A minibinder on a DUF4116 domain

The surface this binder covers is a patchwork of short helices and loops, mixing greasy side chains with charges of both signs. It belongs to a DUF4116 domain-containing protein from a viral metagenome.

The target sequence: MFVKWINHDMCNRKLQLKVGLNTDTIPFNTEGDCVPSGIYYCDAKVVMTWRILDYTHLCTVEIPDDAQTVKFSKKYRSDKIIILDIPVPFEEHKMWSDIDRCKLVVTENGHSLVFVKEQTEEMCKLAVQQNGLTLKYVKHLTEEICKIAVQQNGDAFQYVKNQTDEICKLAVQKK

The starting binder, a helical protein of 65 residues: MTPEEKRVKKQLDKLLKRVKKIKPNKEAIKKLRFDIELMLGVVPKALTKEYKKLQKEVNKRFKKE

A model of the two together, with the target as the first chain:
């Protein structure tokens, strides 16, 4: 799934975008990053990489078969894209209800767990293994998830609701 | 500095600008603190001091809730 960071007004720099086919007005340059030619987008799994830009919404995009595309490590640019839907606030995008996609997003950035609508135990474990403080985002705490979180970072103990003797001992050892 | 470190450094600098320019608004400050917290997941070891500076600046300017 490809997504684009955008705002409600659908302005991208100085290009007015719309639902449907969009073609850049600048001749496409097949080389270089951060060049003025092309419309930028990313795979949904790396969406968190671009969150702090001045854009607050996401739309879903497809790339026409005849598009010219340049791939980078965490983004793409193409001379044309198809916008499939009206931009919605980032937190409301349908990607957060897709379990398999959310697993990929959490693997890339464990803090993204906070946006996941339907958290799996595997996602929660992945998140707290990366950073124990992400325990604050876990909706359904288990003893195992709490142990993993506290082992990663003793300060995660502040988010443990059922403070067993074993977890307390782990928190003291890791602090 | 690696290309990833340069990208993260730029994002931390943008957040620092927001901390300095933001008008006191409860919801805007809450969103800013959340955006800063989310950066912890992507900050490389080489930029830990810059991240801590950002946290100190937001706490200095705004009362912690």
């Amino acid at each position: 799934m490809f997504v684009k960071w955008i705002n409600h007004d659908m302005c991208n720099r100085k290009l007015q975008l719309k639902v449907g086919l969009n073609t850049d007005t600048i001749p496409f340059n097949t080389e270089g990053d951060c060049v003025p030619s092309g419309i930028y987008y990313c795979d949904a799994k790396v969406v968190m990489t671009w969150r702090i830009l001045d854009y607050t919404h996401l739309c879903t995009v497809e790339i026409p078969d005849d598009a010219q595309t340049v791939k980078f490590s965490k983004k793409y640019r193409s001379d044309k894209i198809i916008i499939l839907d009206i931009p919605v606030p980032f937190e409301e995008h349908k990607m957060w209800s897709d379990i398999d996609r959310c697993k990929l997003v959490v693997t890339e950035n464990g803090h993204s767990l906070v946006f996941v609508k339907e958290q799996t135990e595997e996602m929660c474990k992945l998140a707290v293994q990366q950073n124990g403080l992400t325990l604050k985002y876990v909706k359904h705490l288990t003893e195992e998830i709490c142990k993993i979180a506290v082992q990663q970072n003793g300060d995660a103990f502040q988010y443990v609701k059922n403070q067993t003797d074993e977890i307390c001992k782990l928190a003291v050892q890791k602090k | 500095m690696t290309p990833e470190e340069k990208r993260v450094k730029k994002q931390l600098d943008k957040l620092l600008k927001r901390v300095k320019k933001i008008k006191p608004n409860k919801e805007a400050i809450k969103k800013l603190r959340f955006d800063i917290e989310l950066m912890l997941g992507v900050v490389p070891k080489a930029l830990t001091k810059e991240y801590k500076k950002l946290q100190k600046e937001v706490n200095k300017r705004f009362k912690k809730e």

Every structure and every shift in binding here is computed, not measured. Each trial alters the working design, the best so far. The residues being changed are always the binder's, and the partners they touch are the target's.

If we change Gln11 to Ile and Glu37 to Asp, does predicted binding go down? Gln11, in the first helix, touches target Ile52 and hydrogen-bonds to the Thr49 backbone. Glu37, in the second, pairs with Lys136 and bonds to Tyr137.

Result: Yes, it drops, and the binder cannot be placed reliably. Isoleucine cannot make that side-chain hydrogen bond, which may matter, but the two changes cannot be judged separately.

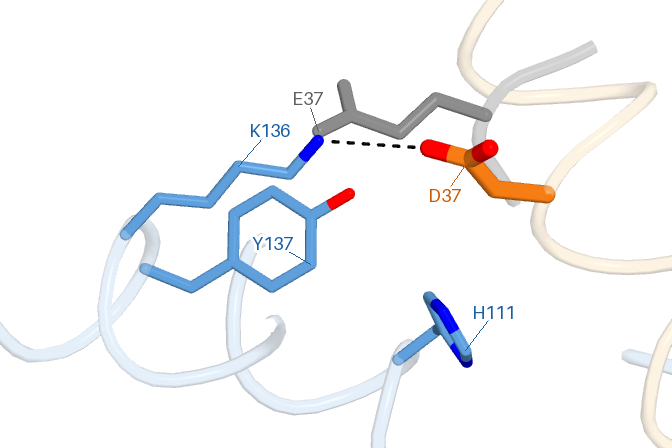
Binder Glu37 to Asp near His111, Lys136 and Tyr137, with the old side chain gray, the new one orange and target residues blue. In every panel, a dashed line is a polar contact in that particular model; the text follows the consensus of the predictions, so the two can differ.

Is changing Arg7 to Tyr, Phe34 to Asn and Leu38 to Arg harmful or helpful? Arg7 rests on target Trp50, Phe34 on Val114 and Phe115, and Leu38 among Met48, Arg51, His111 and Phe115.

Result: Harmful, the prediction suggests, with no dependable complex. Two polar side chains probably suit this greasy patch poorly, and Arg51 could repel another arginine.

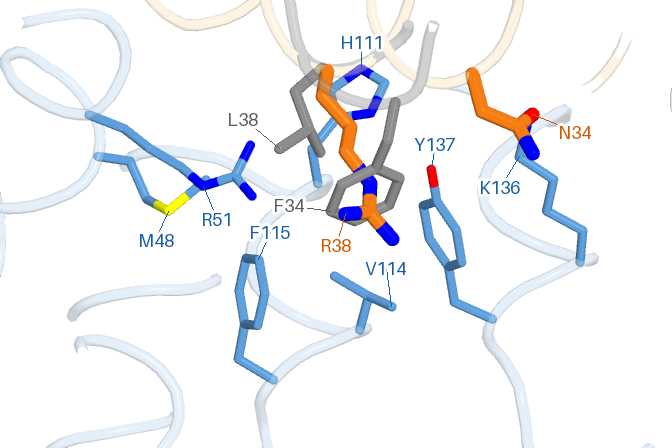
Leu38 to Arg and Phe34 to Asn, near target Arg51, Val114 and Phe115.

Does changing Glu4 to Asp, Leu40 to Asp and Phe62 to Glu damage the interface? Leu40, in a loop, grazes target His111 and Asn131. Glu4 and the third helix's Phe62 have no lasting partners.

Result: No, predicted binding benefits, and all three changes are kept. Asp4 forms a salt bridge with Lys75, despite the nearby negative Asp33, and Asp40 hydrogen-bonds to His111. Either could explain the gain, while Glu62 stays clear of the target.

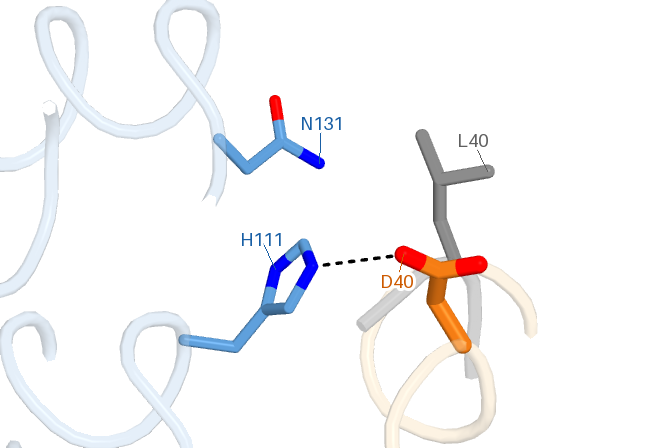
Leu40 to Asp, beside target His111 and Asn131.

What is your verdict on Asp4 to Tyr with Glu37 to Ile: help, hindrance or neither? These acids pair with target Lys75 and Lys136 respectively, and Glu37 also bonds to Tyr137.

Result: A large predicted hindrance, leaving the binder's position uncertain. Neither replacement is charged, so giving up both salt bridges is the likely cost.

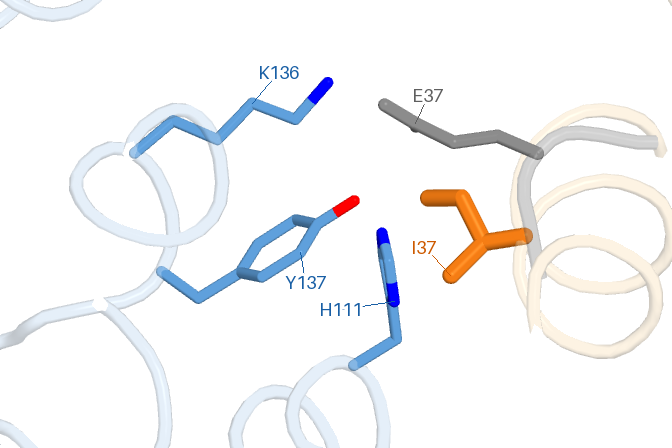
Glu37 to Ile, near target Lys136 and Tyr137.

Does changing Arg7 to Val, Gln11 to Tyr and Val42 to Gln strengthen the binder's hold? They lie against target Trp50, Ile52 and Thr49 respectively, Val42 reaching from the loop.

Result: No, computed binding stays roughly where it was, and the changes are set aside. Val7 and Tyr11 meet Ile52, and Gln42 meets Asn109. Some contact with Leu53 and Asp40's bond to His111 disappear, so gains and losses may cancel.

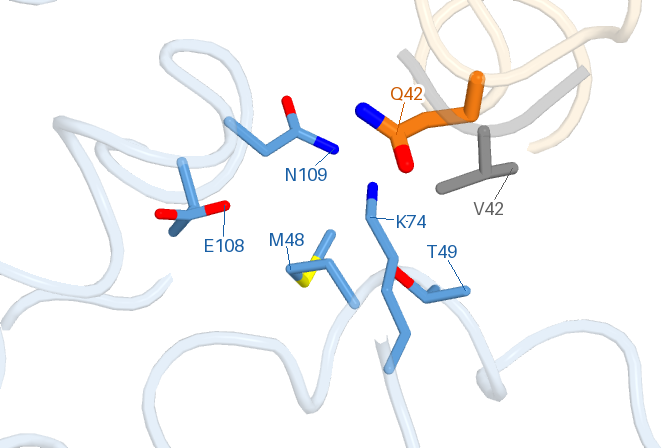
Val42 to Gln, near target Thr49 and Asn109.

With Lys10 to Phe and Glu37 to Asp, does the binder hold more tightly than the working design? Lys10 has no regular partner, while Glu37 engages target Lys136 and Tyr137.

Result: Yes, more tightly by prediction, and both changes carry forward. Asp37 keeps the salt bridge but not the Tyr137 bond, and Phe10 only brushes Asp54, so the contacts do not explain the gain. Asp37 also appeared in the first trial, so its setting evidently matters.

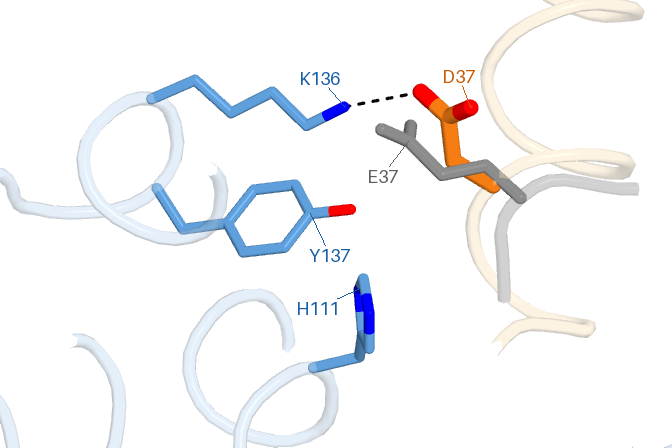
Glu37 to Asp, beside target His111, Lys136 and Tyr137.

If we change Lys14 to His, Leu38 to Glu and Asp40 to Ser, does binding go down? Lys14 pairs with target Asp54, Leu38 touches Arg51 and Phe115, and Asp40 bonds to His111 and Asn131.

Result: Yes, predicted binding drops sharply, and no trustworthy arrangement emerges. A charge against Phe115 is a plausible cause, though the other changes also put polar contacts at risk.

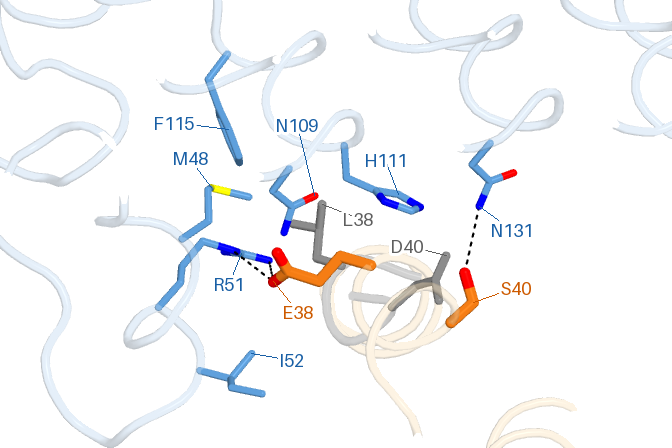
Leu38 to Glu and Asp40 to Ser, near target Arg51, His111, Phe115 and Asn131.

Is Gln11 to Asn with Val42 to Tyr harmful or helpful? Gln11 now hydrogen-bonds to target Asp54 and the Ile52 backbone, and Val42 sits on Thr49.

Result: Harmful, according to the prediction. Tyr42 bonds to the backbone of Glu108 and Asn109, but the binder shifts, Asn11 merely touches Ile52, and Asp4 loses Lys75. The bulky ring may gain its contacts by displacing others.

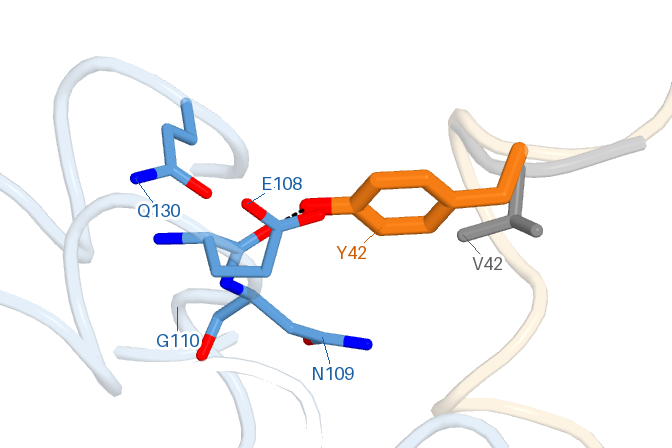
Val42 to Tyr near target Glu108 and Asn109, with the old binder laid onto the new pose.

Does changing Phe10 to Lys, Gln11 to His and Leu38 to Asp damage the interface? Phe10 skims target Asp54, Gln11 bonds to Ile52 and Asp54, and Leu38 leans on Arg51 and Phe115.

Result: Yes, predicted binding suffers badly, and the placement is unreliable. Arg, Glu and Asp at binder position 38 have each accompanied a loss, suggesting that this spot prefers a nonpolar side chain.

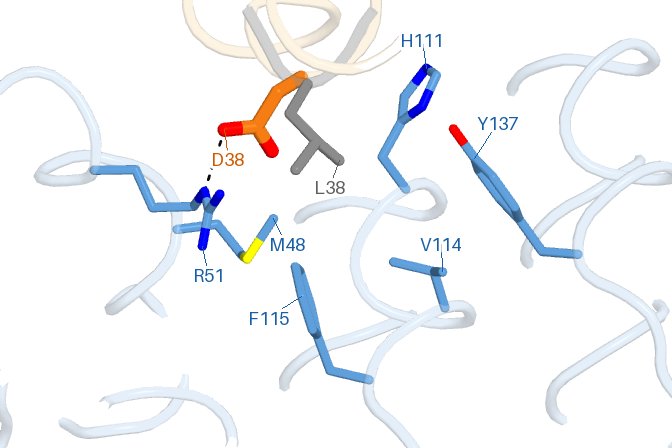
Leu38 to Asp, among target Met48, Arg51, His111 and Phe115.

How would you judge Asp4 to Trp, Phe34 to Asp and Asp40 to Thr: help, hindrance or neither? Asp4 meets target Trp50 and Lys75, Phe34 covers Val114 and Phe115, and Asp40 bonds to His111 and Asn131.

Result: A severe hindrance in the calculation, which finds no convincing fit. Losing a salt bridge and pressing a charge onto a greasy surface could both contribute.

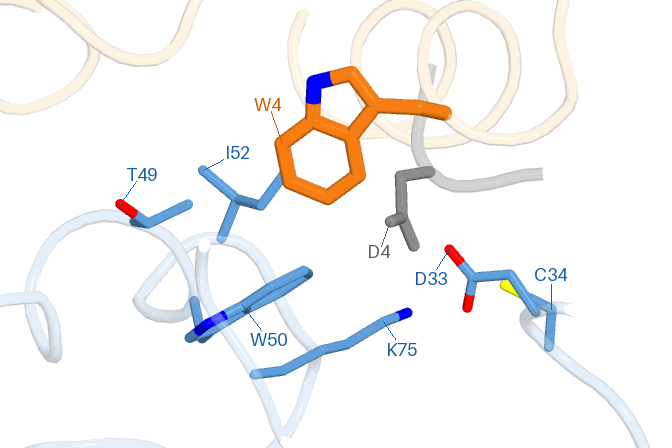
Asp4 to Trp, near target Asp33, Trp50 and Lys75.

Does changing Gln11 to Asn, Lys14 to Leu and Phe34 to Ile strengthen the hold? Gln11 bonds to target Ile52 and Asp54, Lys14 pairs with Asp54, and Phe34 lies over Val114 and Phe115.

Result: Yes, it strengthens predicted binding, and all three join the working design. Asn11 bonds to the backbone of Arg51 and Leu53, Leu14 nestles against Leu53, and Ile34 keeps both partners while adding Tyr137. A closer fit along the target's loop seems likely, although Asn11 made neither bond when paired with Tyr42.

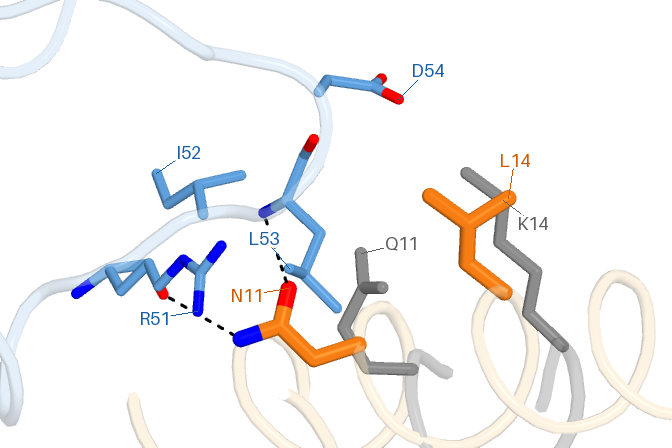
Gln11 to Asn and Lys14 to Leu, along target Arg51, Ile52, Leu53 and Asp54.

With Asp4 to Glu, Phe10 to Lys and Asp37 to Glu, is binding tighter than in the working design? Asp4 meets target Trp50 and Lys75, Phe10 now rests on Ile52 and Asp54, and Asp37 engages His111, Lys136 and Tyr137.

Result: No, it is predicted to be far looser. Glu37 keeps all three partners, but Glu4 and Lys10 hold none, and binder Arg7 loses Thr49 and Ile52. The trouble probably lies along the first helix.

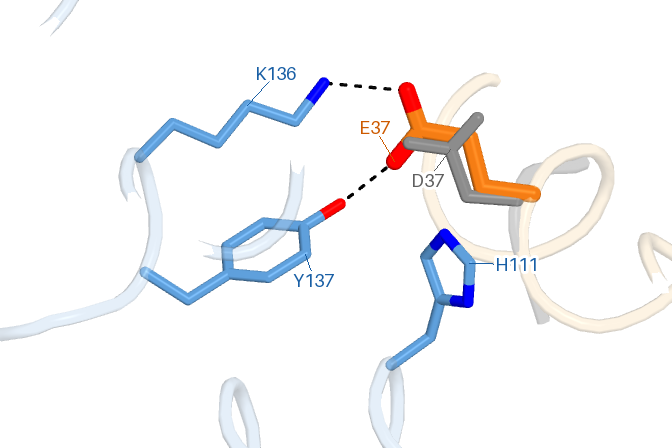
Asp37 to Glu, beside target His111, Lys136 and Tyr137.

If we change Phe10 to His and Ile22 to Val, does binding go down? Phe10 touches target Ile52 and Asp54, while Ile22, in a loop, has no steady partner.

Result: No, predicted binding goes up, and both changes stay. His10 keeps a ring against Asp54 and adds a hydrogen bond that phenylalanine cannot offer. That is the likelier explanation, since Val22 makes no lasting contact.

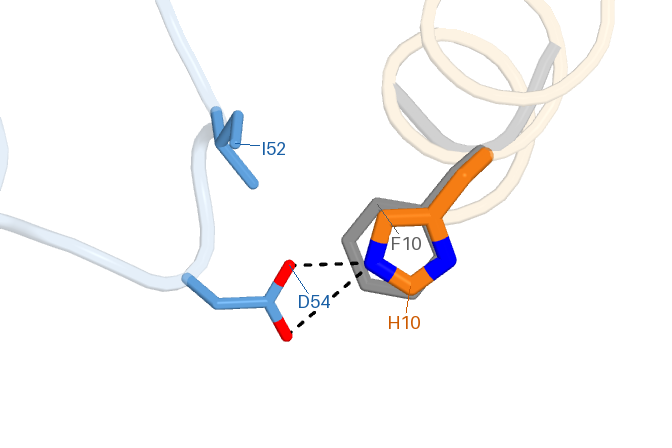
Phe10 to His, beside target Ile52 and Asp54.

Is changing Asn11 to Met, Asp35 to Glu and Asp40 to Val harmful or helpful? Asn11 bonds to the target backbone at Arg51 and Leu53, Asp35 pairs with Arg51, and Asp40 now only skirts Asn109, His111 and Asn131.

Result: Very harmful, the prediction suggests. Glu35 keeps the salt bridge, Val40 touches His111, and Met11 lies on Ile52 and Leu53. That packing apparently cannot make up for Asn11's bonds and His10's hold on Asp54, which also goes.

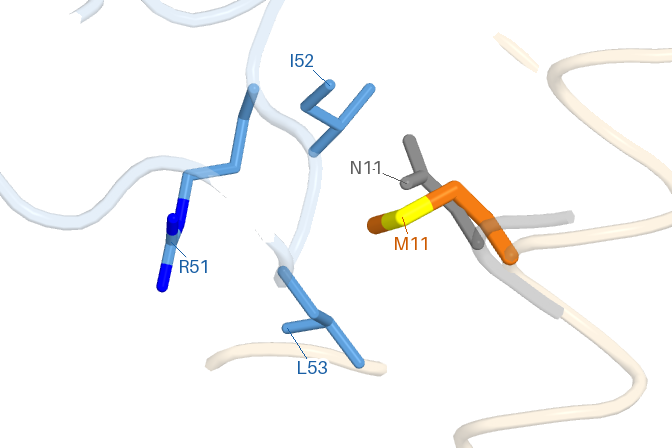
Asn11 to Met, along target Arg51, Ile52 and Leu53.

Does Asp4 to Glu with His10 to Asp damage the interface? Asp4 touches target Trp50 and pairs with Lys75, and His10 bonds to Asp54.

Result: Yes, computed binding suffers greatly. Glu4 touches Trp50 but misses Lys75, suggesting that length matters as well as charge. Asp10 finds no partner, perhaps repelled by Asp54.

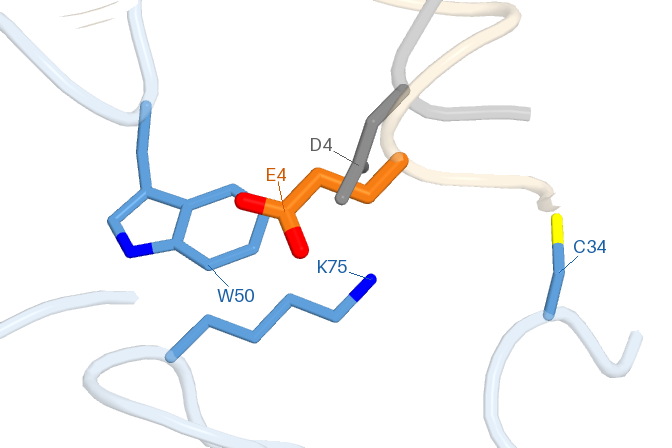
Asp4 to Glu, near target Cys34, Trp50 and Lys75.

Is Leu14 to Lys with Asp37 to Glu a help, a hindrance or neither? Leu14 sits against target Leu53, and Asp37 engages His111, Lys136 and Tyr137.

Result: A large predicted hindrance. Lys14 keeps Leu53 and gains a salt bridge to Asp54, but Glu37 loses His111 and binder Ile34 loses Tyr137. These small differences hardly explain so large a fall, but an added salt bridge clearly guarantees nothing.

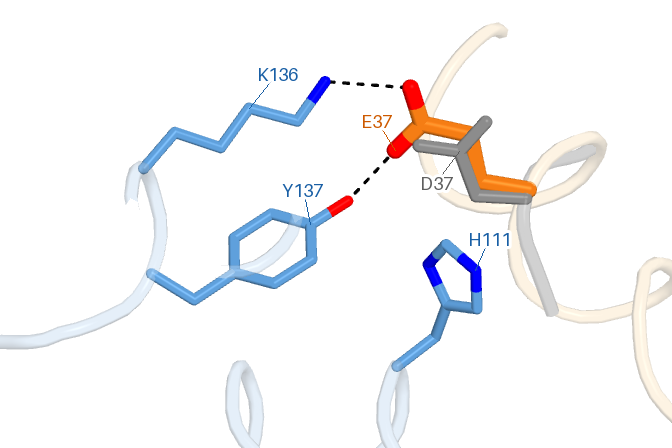
Asp37 to Glu, near target His111, Lys136 and Tyr137.

Does changing Leu15 to Met, Arg18 to Glu and Arg33 to Pro strengthen the hold? Leu15 touches target Leu53, Arg18 bonds to its backbone, and Arg33, in the second helix, grazes Lys136.

Result: No, predicted binding gets much weaker, and the complex is left unresolved. Proline may disrupt the helix, and glutamate cannot donate the hydrogen bond that arginine does.

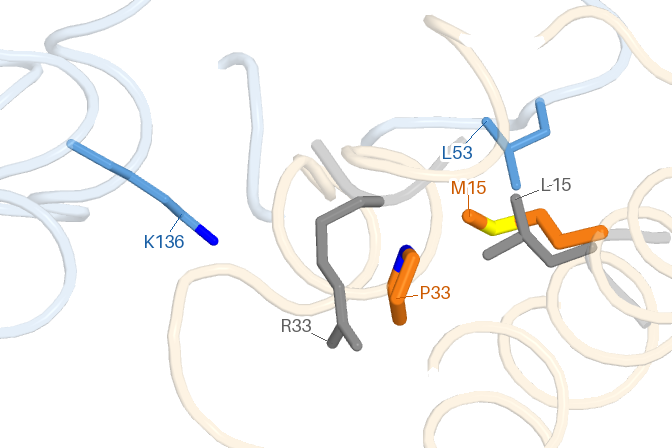
Leu15 to Met and Arg33 to Pro near target Leu53 and Lys136, with the variant laid onto the earlier design's pose.

With Asn11 to Glu and Ile34 to Tyr, does the binder hold more tightly than the working design? Asn11 bonds to the target backbone at Arg51 and Leu53, and Ile34 fits against Val114, Phe115 and Tyr137.

Result: No, far less tightly by prediction. Glu11 only touches Ile52, Tyr34 hardly reaches Val114 and Phe115, and His10 loses Asp54. Both helices seem less well seated.

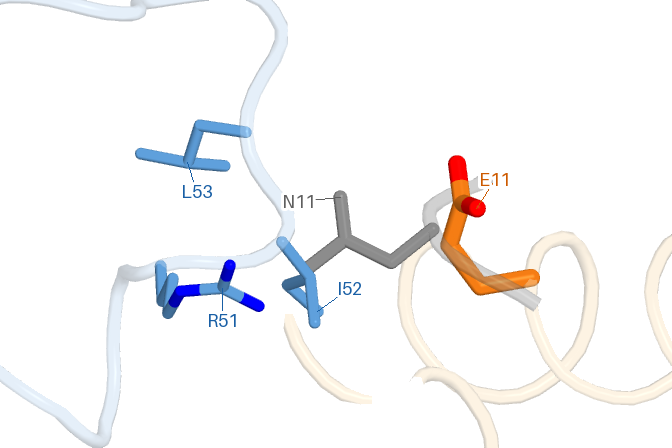
Asn11 to Glu, along target Arg51, Ile52 and Leu53.

The best design overall is the one that introduced His10 and Val22, and it is predicted to bind far better than the start, with a confidently modelled interface: MTPDEKRVKHNLDLLLKRVKKVKPNKEAIKKLRIDIDLMDGVVPKALTKEYKKLQKEVNKREKKE

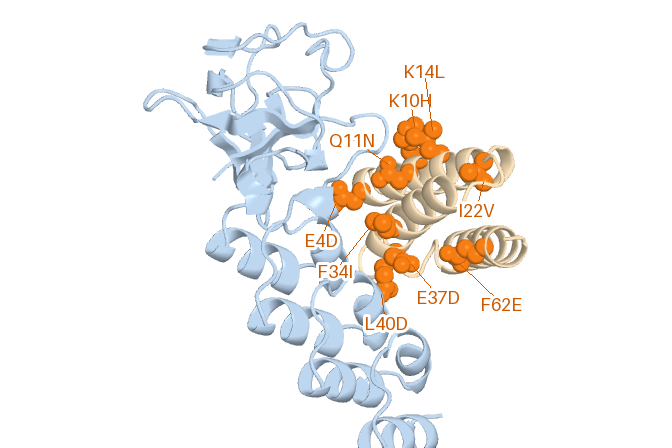
The final complex, with the target pale blue, the binder pale orange and side chains that differ from the start as orange spheres.

What does this target want? Changes always came in groups, so each preference is an inference. Along the target's stretch from Thr49 to Asp54, the predictions favor hydrogen bonding supported by packing. Binder Arg7, Asn11 and Arg18 bond to the backbone, His10 bonds to Asp54, Leu14 and Leu15 cover Leu53, and Val42 rests on Thr49.

Around target Phe115, they favor nonpolar side chains, namely binder Ile34 and Leu38. They also favor short acids facing the target's positive charges: Asp4 at Lys75, Asp35 at Arg51 and Asp37 at Lys136. Binder Asp40 belongs to the best design too, though its contacts end up faint.

The predictions argue against polar or charged residues at binder positions 34 and 38, lengthening the acids at 4 and 37, an acid at 10 facing Asp54, and giving up Asn11's backbone bonds once they have formed.